# Fitting a minibinder to a DUF4242 protein

The target is a DUF4242 domain-containing protein, possibly a single domain of it. Its binding site is mostly helical, mixing small nonpolar side chains with charged ones, and extends onto nearby loops and a strand.

Target sequence: MARFLIERHIPGIEKMGPAELKAVARKSNNVLAELGSTIRWEHSFILNGKTFCVYEAPDEELIREHARLSGFPCNSILPVAGLLDPSMGE

The starting minibinder has 91 residues and meets this site mainly through helices 1 and 4: QTVSDDMNELFEIVIDAIDNGTDVDEEEVEEIIEELGELDSSESMRRFRRALRREIRDLRRALRSADYRRRGQRVYNRILDLSLAYLYENQ

In silico complex, binder last:
């Protein structure tokens, strides 16, 4: 089980309102339910014309299958080696 | 008012109808679809609007069925696909 950062080029995503984003999230969640408990979406960051999505999965192949089934782009997939946050310097 | 604003309103209507098992207000939806055409006169928008009207008819049929959640879900996924295709064509 590993964590991945997925880049998705989605023109206009930063202009989507709450109901549009709800539809996007529901479509993703429906595909996740089909694929089973080994893939998990943590959250996504929305930028101008793209997202960076944080997923846990056993491998990249399941990430690509999620993208294929959902129809969302999967422009790059980067394995996450770790997390660093301010509490670690306390 | 932008195309994205109108699509957000449309998705709100569609999602509420599916979540509650209630029909959509056809006049409200048609007003939104007409406004989309006022915002963009392109051929891609004309195709998009025609496809949206077909999907709304399918949605209304789905909402009258015993299986309305599952059938409605398939319709709103197709509406989302149409919206994304339009955005890609007009980036």
């Amino acid at each position: 089980m590993a964590r991945f950062l997925i880049e998705r080029h989605i023109p206009g995503i930063e202009k989507m309102g709450p109901a549009e984003l709800k539809a996007v999230a529901r479509k993703s969640n429906n595909v996740l339910a089909e694929l089973g408990s080994t893939i998990r979406w943590e959250h996504s960051f929305i930028l101008n014309g793209k997202t960076f999505c944080v997923y846990e999965a056993p491998d990249e192949e399941l990430i690509r299958e999620h993208a294929r089934l959902s129809g969302f782009p999967c422009n790059s997939i980067l394995p996450v080696a770790g997390l660093l946050d301010p509490s670690m310097g306390e | 008012q932008t195309v994205s604003d109108d699509m957000n309103e449309l998705f709100e209507i569609v999602i509420d109808a599916i979540d509650n098992g209630t029909d959509v207000d056809e006049e409200e939806v048609e007003e939104i679809i007409e406004e989309l055409g006022e915002l963009d006169s392109s051929e891609s928008m004309r195709r998009f609007r025609r496809a949206l009207r077909r999907e709304i008819r399918d949605l209304r049929r789905a909402l009258r069925s015993a299986d309305y959640r599952r059938r409605g879900q398939r319709v709103y996924n197709r509406i989302l696909d149409l919206s994304l295709a339009y955005l890609y064509e007009n980036q």

None of these binders was made or assayed, so every structure and outcome is computed. Each step mutates the best design so far and is judged against it.

## Step 1: Gln73Glu

What does a negative charge on binder helix 4 do? Gln73Glu is predicted to be beneficial and is carried forward. Both side chains hydrogen-bond to target Asn30, so the gain may come from attraction to nearby target Arg26.

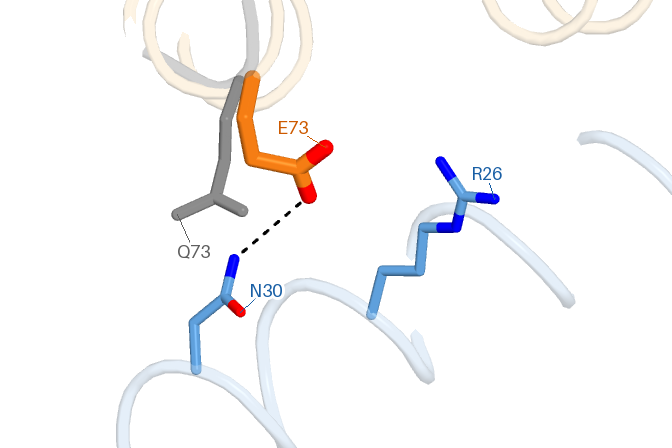
Gln73Glu, with the old side chain gray, the new one orange, and target Arg26 and Asn30 blue. Throughout, dashed lines are the polar contacts of just the one model drawn; the text counts only contacts that most of the models share.

## Step 2: Leu87Phe

Does an aromatic ring late in helix 4 matter? Leu87Phe is predicted to be neutral, so leucine stays. Leucine only grazes target Pro11 and Met16, and phenylalanine merely brushes Pro11.

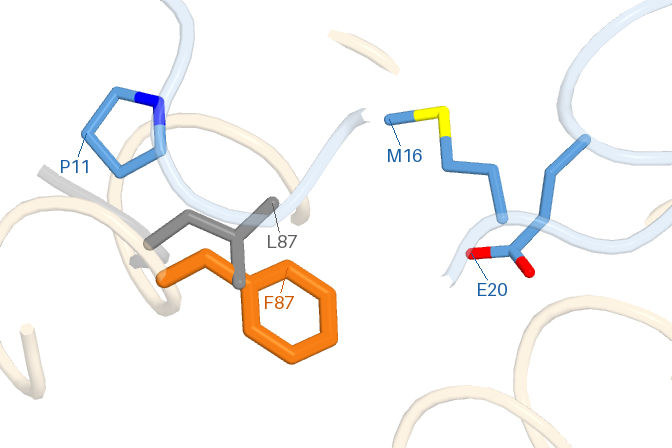
Leu87Phe beside target Pro11, Met16 and Glu20.

## Step 3: Ile15Val

What follows from trimming one carbon on helix 1? Ile15Val is a large predicted loss. Isoleucine rests against target Lys22, whereas the valine variant cannot be placed reliably. Valine may be too short to reach lysine's hydrocarbon stem.

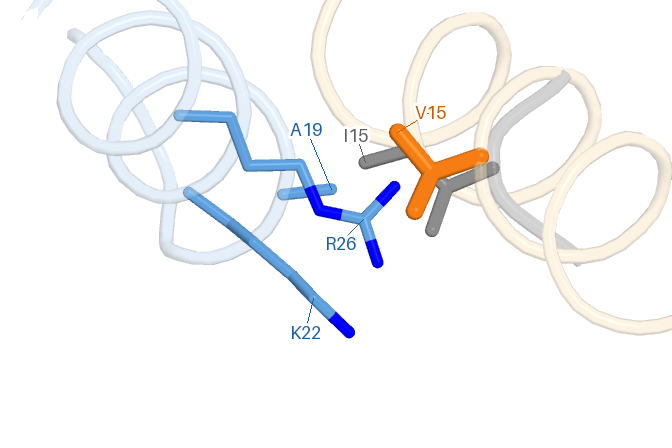
Ile15Val with target Ala19, Lys22 and Arg26.

## Step 4: Asn8Tyr

How does tyrosine compare with a small amide on helix 1? Asn8Tyr is predicted to be strongly deleterious. Asparagine nestles against target Gly17, Ala19 and Glu20, hydrogen-bonding to the backbone of the latter two. Tyrosine yields no dependable binding arrangement, perhaps because it cannot reproduce those bonds.

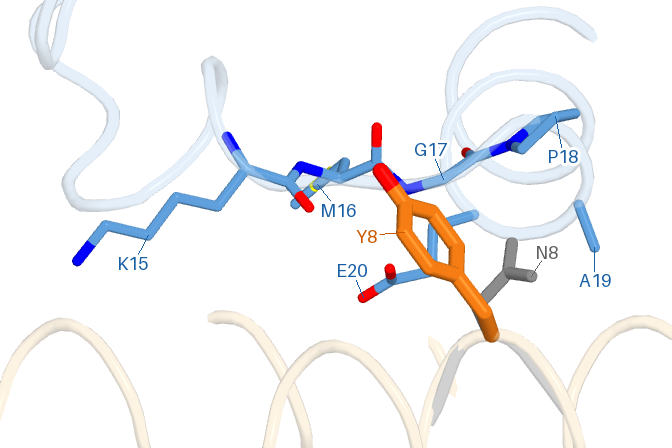
Asn8Tyr laid onto the earlier design's pose, near target Gly17, Pro18, Ala19 and Glu20.

## Step 5: Asn8His

What about a smaller, polar ring there? Asn8His is a far poorer predicted binder, and its placement is uncertain. Histidine can form hydrogen bonds, but probably lacks the geometry with which asparagine meets the target backbone.

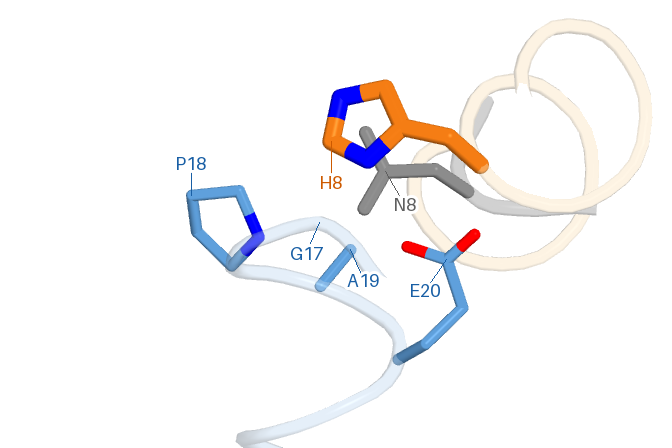
Asn8His with target Gly17, Pro18, Ala19 and Glu20.

## Step 6: Phe11Leu

Can one hydrophobic residue replace another on helix 1? Phe11Leu is expected to hurt badly. Phenylalanine covers target Ala19, Glu20 and Ala23, while leucine leaves the complex poorly defined. Small alanines plausibly offer a shallow surface suited to a flat ring.

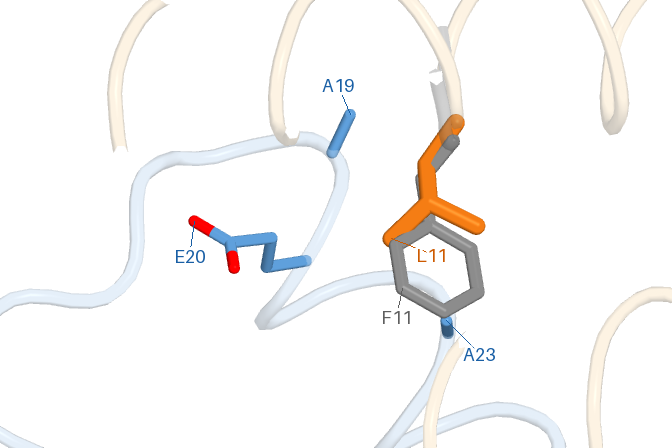
Phe11Leu with target Ala19, Glu20 and Ala23.

## Step 7: Tyr88Gln

Does the end of helix 4 need its ring? Tyr88Gln is predicted to be harmless but offers no gain, so tyrosine stays. Glutamine keeps the contact with target Pro11 and drops the hydrogen bond to the backbone of target His9. Elsewhere, the binder loses some packing on target Ala23 and Phe72 but gains some on Gly12 and Met16, which may compensate.

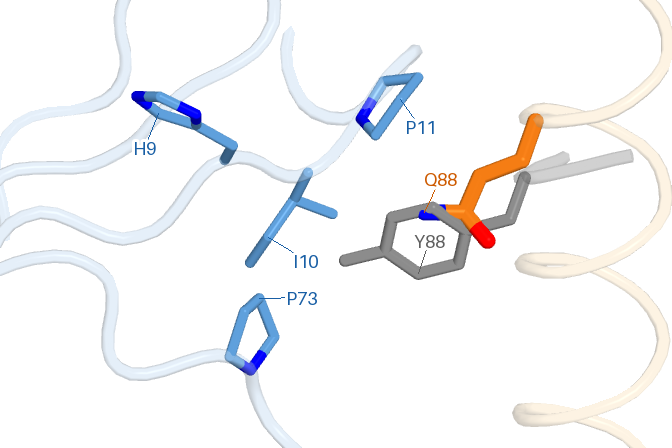
Tyr88Gln with target His9, Ile10, Pro11 and Pro73.

## Step 8: Leu80Ala

What if a leucine midway along helix 4 shrinks to alanine? Leu80Ala is predicted to be very harmful. Leucine fits among target Ala23, Val24, Lys27 and Phe72, and with alanine no convincing complex emerges. A methyl group probably leaves this hydrophobic patch unfilled.

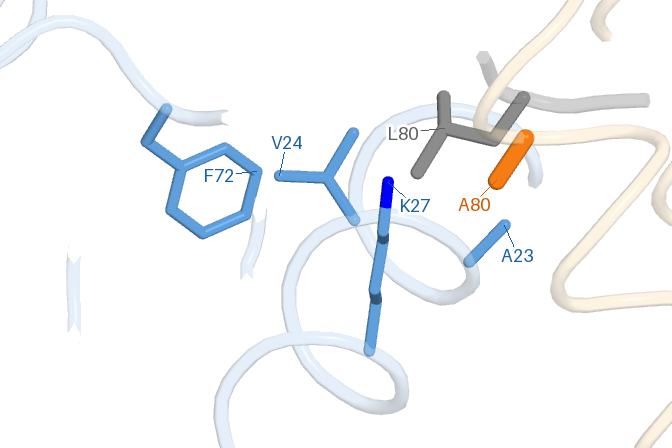
Leu80Ala with target Ala23, Val24, Lys27 and Phe72.

## Step 9: Leu80Ile

How does leucine's isomer fare? Leu80Ile brings a large predicted loss. Isoleucine still touches target Ala23 and Lys27 but misses Val24 and Phe72. With size unchanged, this suggests that branching next to the backbone costs the reach this patch requires.

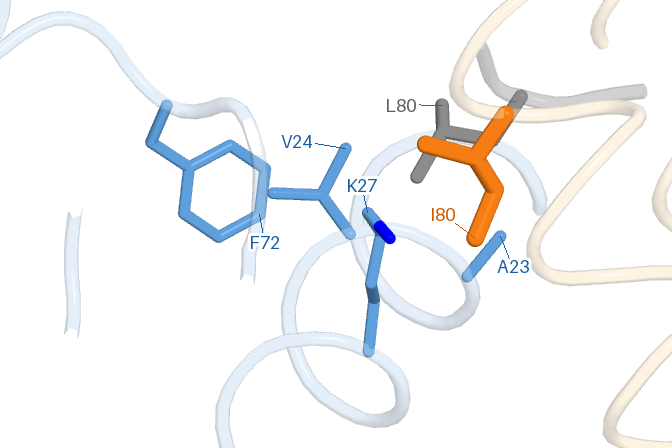
Leu80Ile with target Ala23, Val24, Lys27 and Phe72.

## Step 10: Ile15Phe

What happens when binder position 15 becomes aromatic? Ile15Phe is a far better predicted binder and joins Gln73Glu in the best design so far. The ring keeps the contact with target Lys22 and extends to target Ala23, which binder Tyr76 stops touching. Broader nonpolar coverage from this position is a likely reason, consistent with the loss from valine.

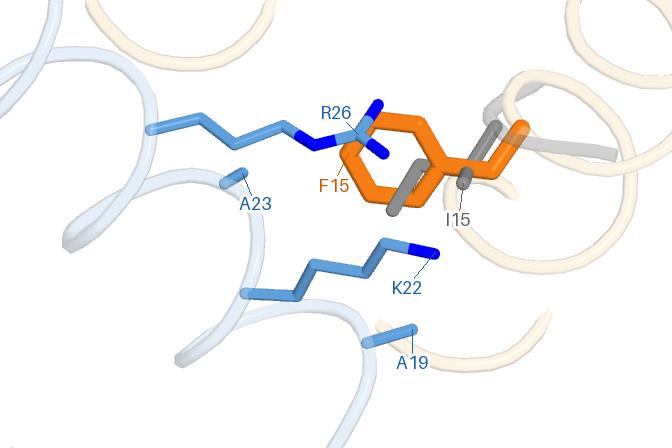
Ile15Phe with target Ala19, Lys22, Ala23 and Arg26.

## Step 11: Asp81Asn

Does neutralizing an acid on helix 4 matter? Asp81Asn is expected to hurt. The salt bridge to target Lys27 becomes a hydrogen bond, presumably a weaker attraction. Binder Asn77 also loses touch with that lysine, as does binder Leu80 with target Phe72.

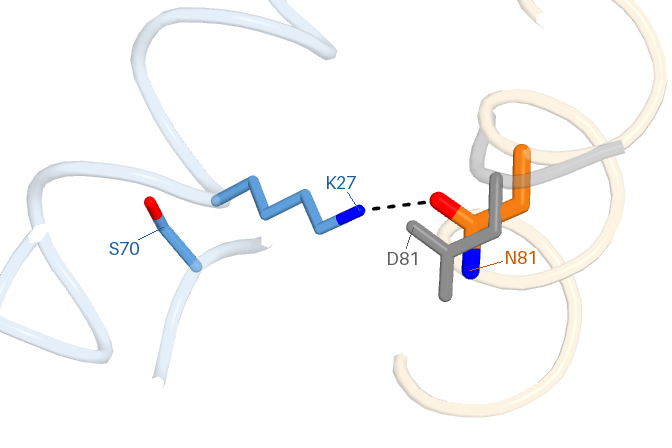
Asp81Asn with target Lys27 and Ser70.

## Step 12: Phe15Trp

How does a larger ring fare at binder position 15? Phe15Trp is predicted to be deleterious, so phenylalanine stays. Tryptophan retains target Lys22 and Ala23, adds Ala19 and Arg26, and hydrogen-bonds to the Ala19 backbone. These richer contacts do not explain the loss, though the ring may be too bulky to sit comfortably.

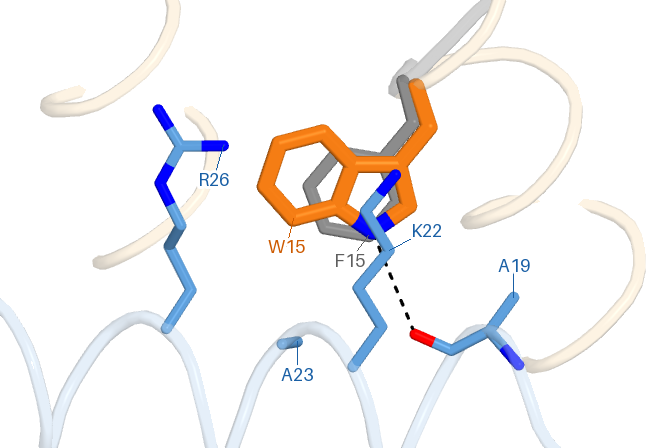
Phe15Trp with target Ala19, Lys22, Ala23 and Arg26.

## Step 13: Ser83Tyr

What comes of enlarging a serine on helix 4? Ser83Tyr is predicted to be helpful and is kept. Serine has no lasting contact with the target, whereas tyrosine lies against target Glu20 and hydrogen-bonds to it. Its length apparently carries the hydroxyl across the gap. Binder Tyr76 also regains target Ala23 and bonds to the backbone of target Lys27.

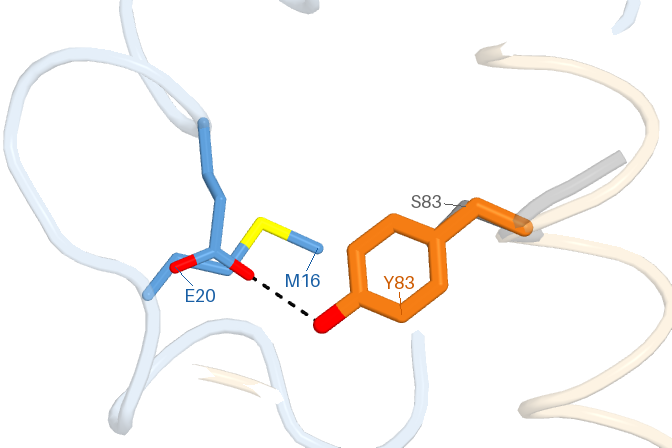
Ser83Tyr with target Met16 and Glu20.

## Step 14: Leu84Ser

Can the neighboring position be small and polar? Leu84Ser is a poorer predicted binder. Leucine leans on target Phe72, a hydrophobic contact that serine does not replace, which probably contributes to the loss. Binder Glu73 also loses a salt bridge to target Arg26, and binder Tyr76 gives up its newly gained contacts.

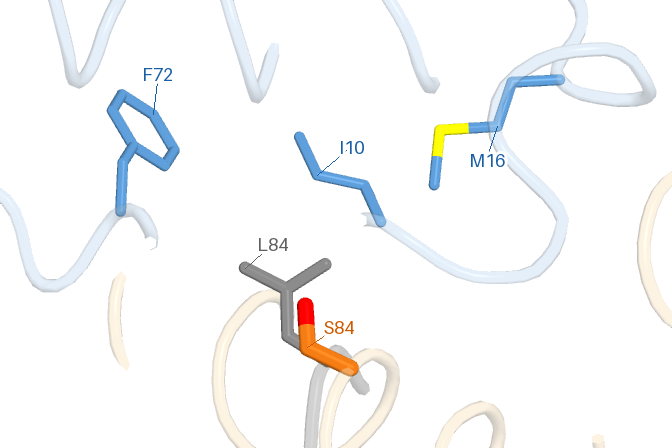
Leu84Ser with target Ile10, Met16 and Phe72.

## Step 15: Asp5Glu

What does lengthening an acid early in helix 1 do? Asp5Glu is predicted to be neutral and is not kept. Neither residue consistently touches the target, and a new hydrogen bond from binder Tyr76 to target Asn30 brings no evident benefit.

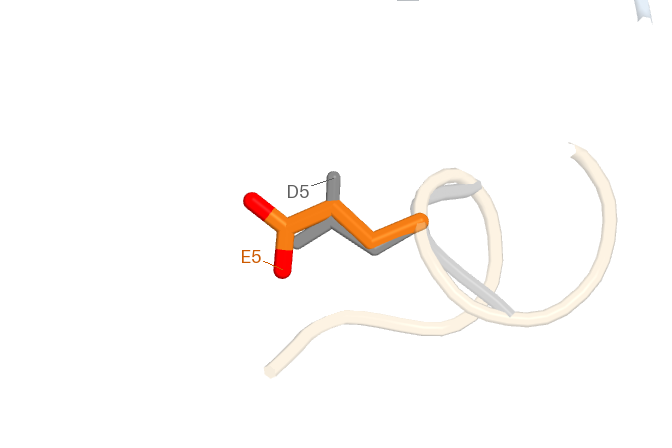
Asp5Glu, with no target residue close enough to draw.

## Step 16: Glu35Ser

What about removing a charge from helix 2? Glu35Ser is expected neither to help nor to hurt, so glutamate stays. Neither side chain engages the target. Binder Glu73 and Tyr76 lose the same contacts as in step 14, suggesting that the penalty there comes mainly from removing the leucine.

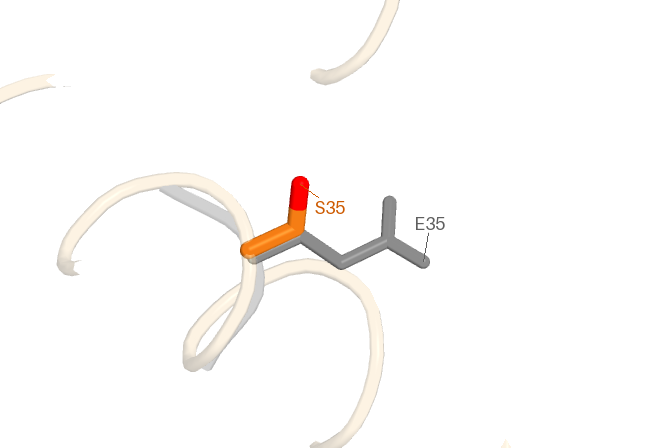
Glu35Ser, with no target residue near enough to show.

## Step 17: Asn8Tyr

Does this mutation behave differently with binder Phe15 and Tyr83 present? Asn8Tyr is again a large predicted loss. Tyrosine now settles against target Gly17, Pro18, Ala19 and Glu20 but lacks asparagine's backbone hydrogen bonds, supporting the idea that packing cannot replace them.

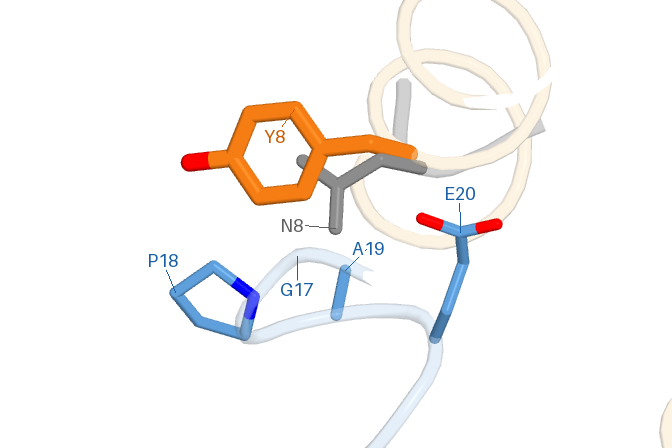
Asn8Tyr with target Gly17, Pro18, Ala19 and Glu20.

## Step 18: Phe11Tyr

What does a hydroxyl on the ring at binder position 11 change? Phe11Tyr is predicted to be neutral, and phenylalanine stays. Both rings cover target Ala19, Glu20 and Ala23, so aromatic shape seems to be what counts. Binder Glu73 gains packing on target Asn30, while it and binder Tyr76 shed the same contacts as in step 16.

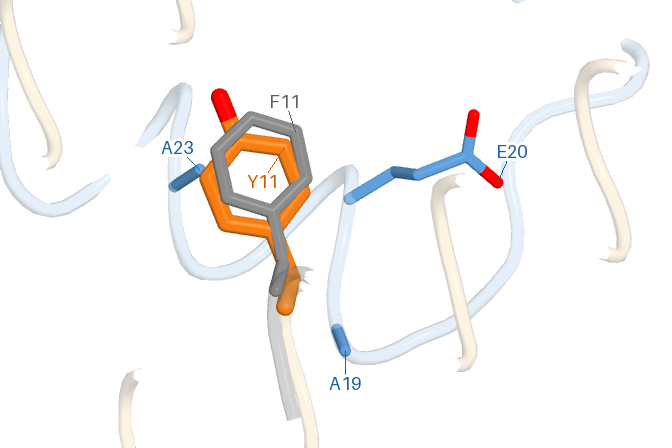
Phe11Tyr with target Ala19, Glu20 and Ala23.

## What this target wants from a binder

The best design overall is Ile15Phe/Gln73Glu/Ser83Tyr, a far better predicted binder than the start, with a confidently modelled interface.

Final sequence: QTVSDDMNELFEIVFDAIDNGTDVDEEEVEEIIEELGELDSSESMRRFRRALRREIRDLRRALRSADYRRRGERVYNRILDLYLAYLYENQ

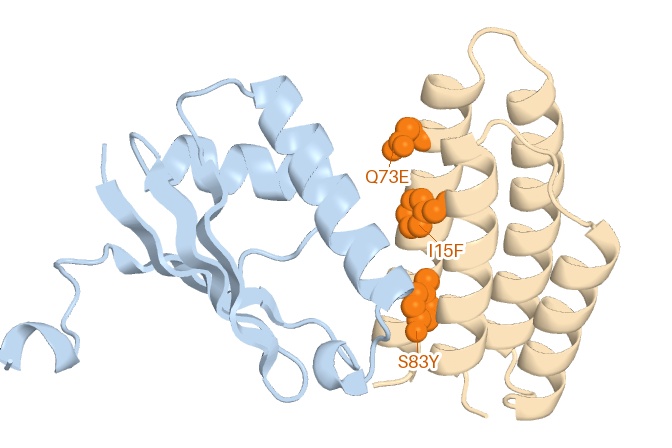
The final complex, with the target pale blue, the binder pale orange and the mutated side chains as orange spheres.

On binder helix 1, the predictions favor asparagine at 8 to hydrogen-bond to the target backbone, phenylalanine or tyrosine at 11 over target Ala19 and Ala23, and phenylalanine at 15 against target Lys22 and Ala23.

On helix 4, they favor leucines at 80 and 84 for the hydrophobic patch around target Phe72, acids at 73 and 81 facing target Arg26 and Lys27, and tyrosine at 83 reaching target Glu20. Binder positions 5, 35, 87 and 88 tolerate the mutations tried.

The predictions argue against rings at binder position 8, leucine at 11, valine or tryptophan at 15, shortening or rebranching Leu80, neutralizing Asp81, and serine at 84. Overall, they favor matching shape and charge over simply adding contacts.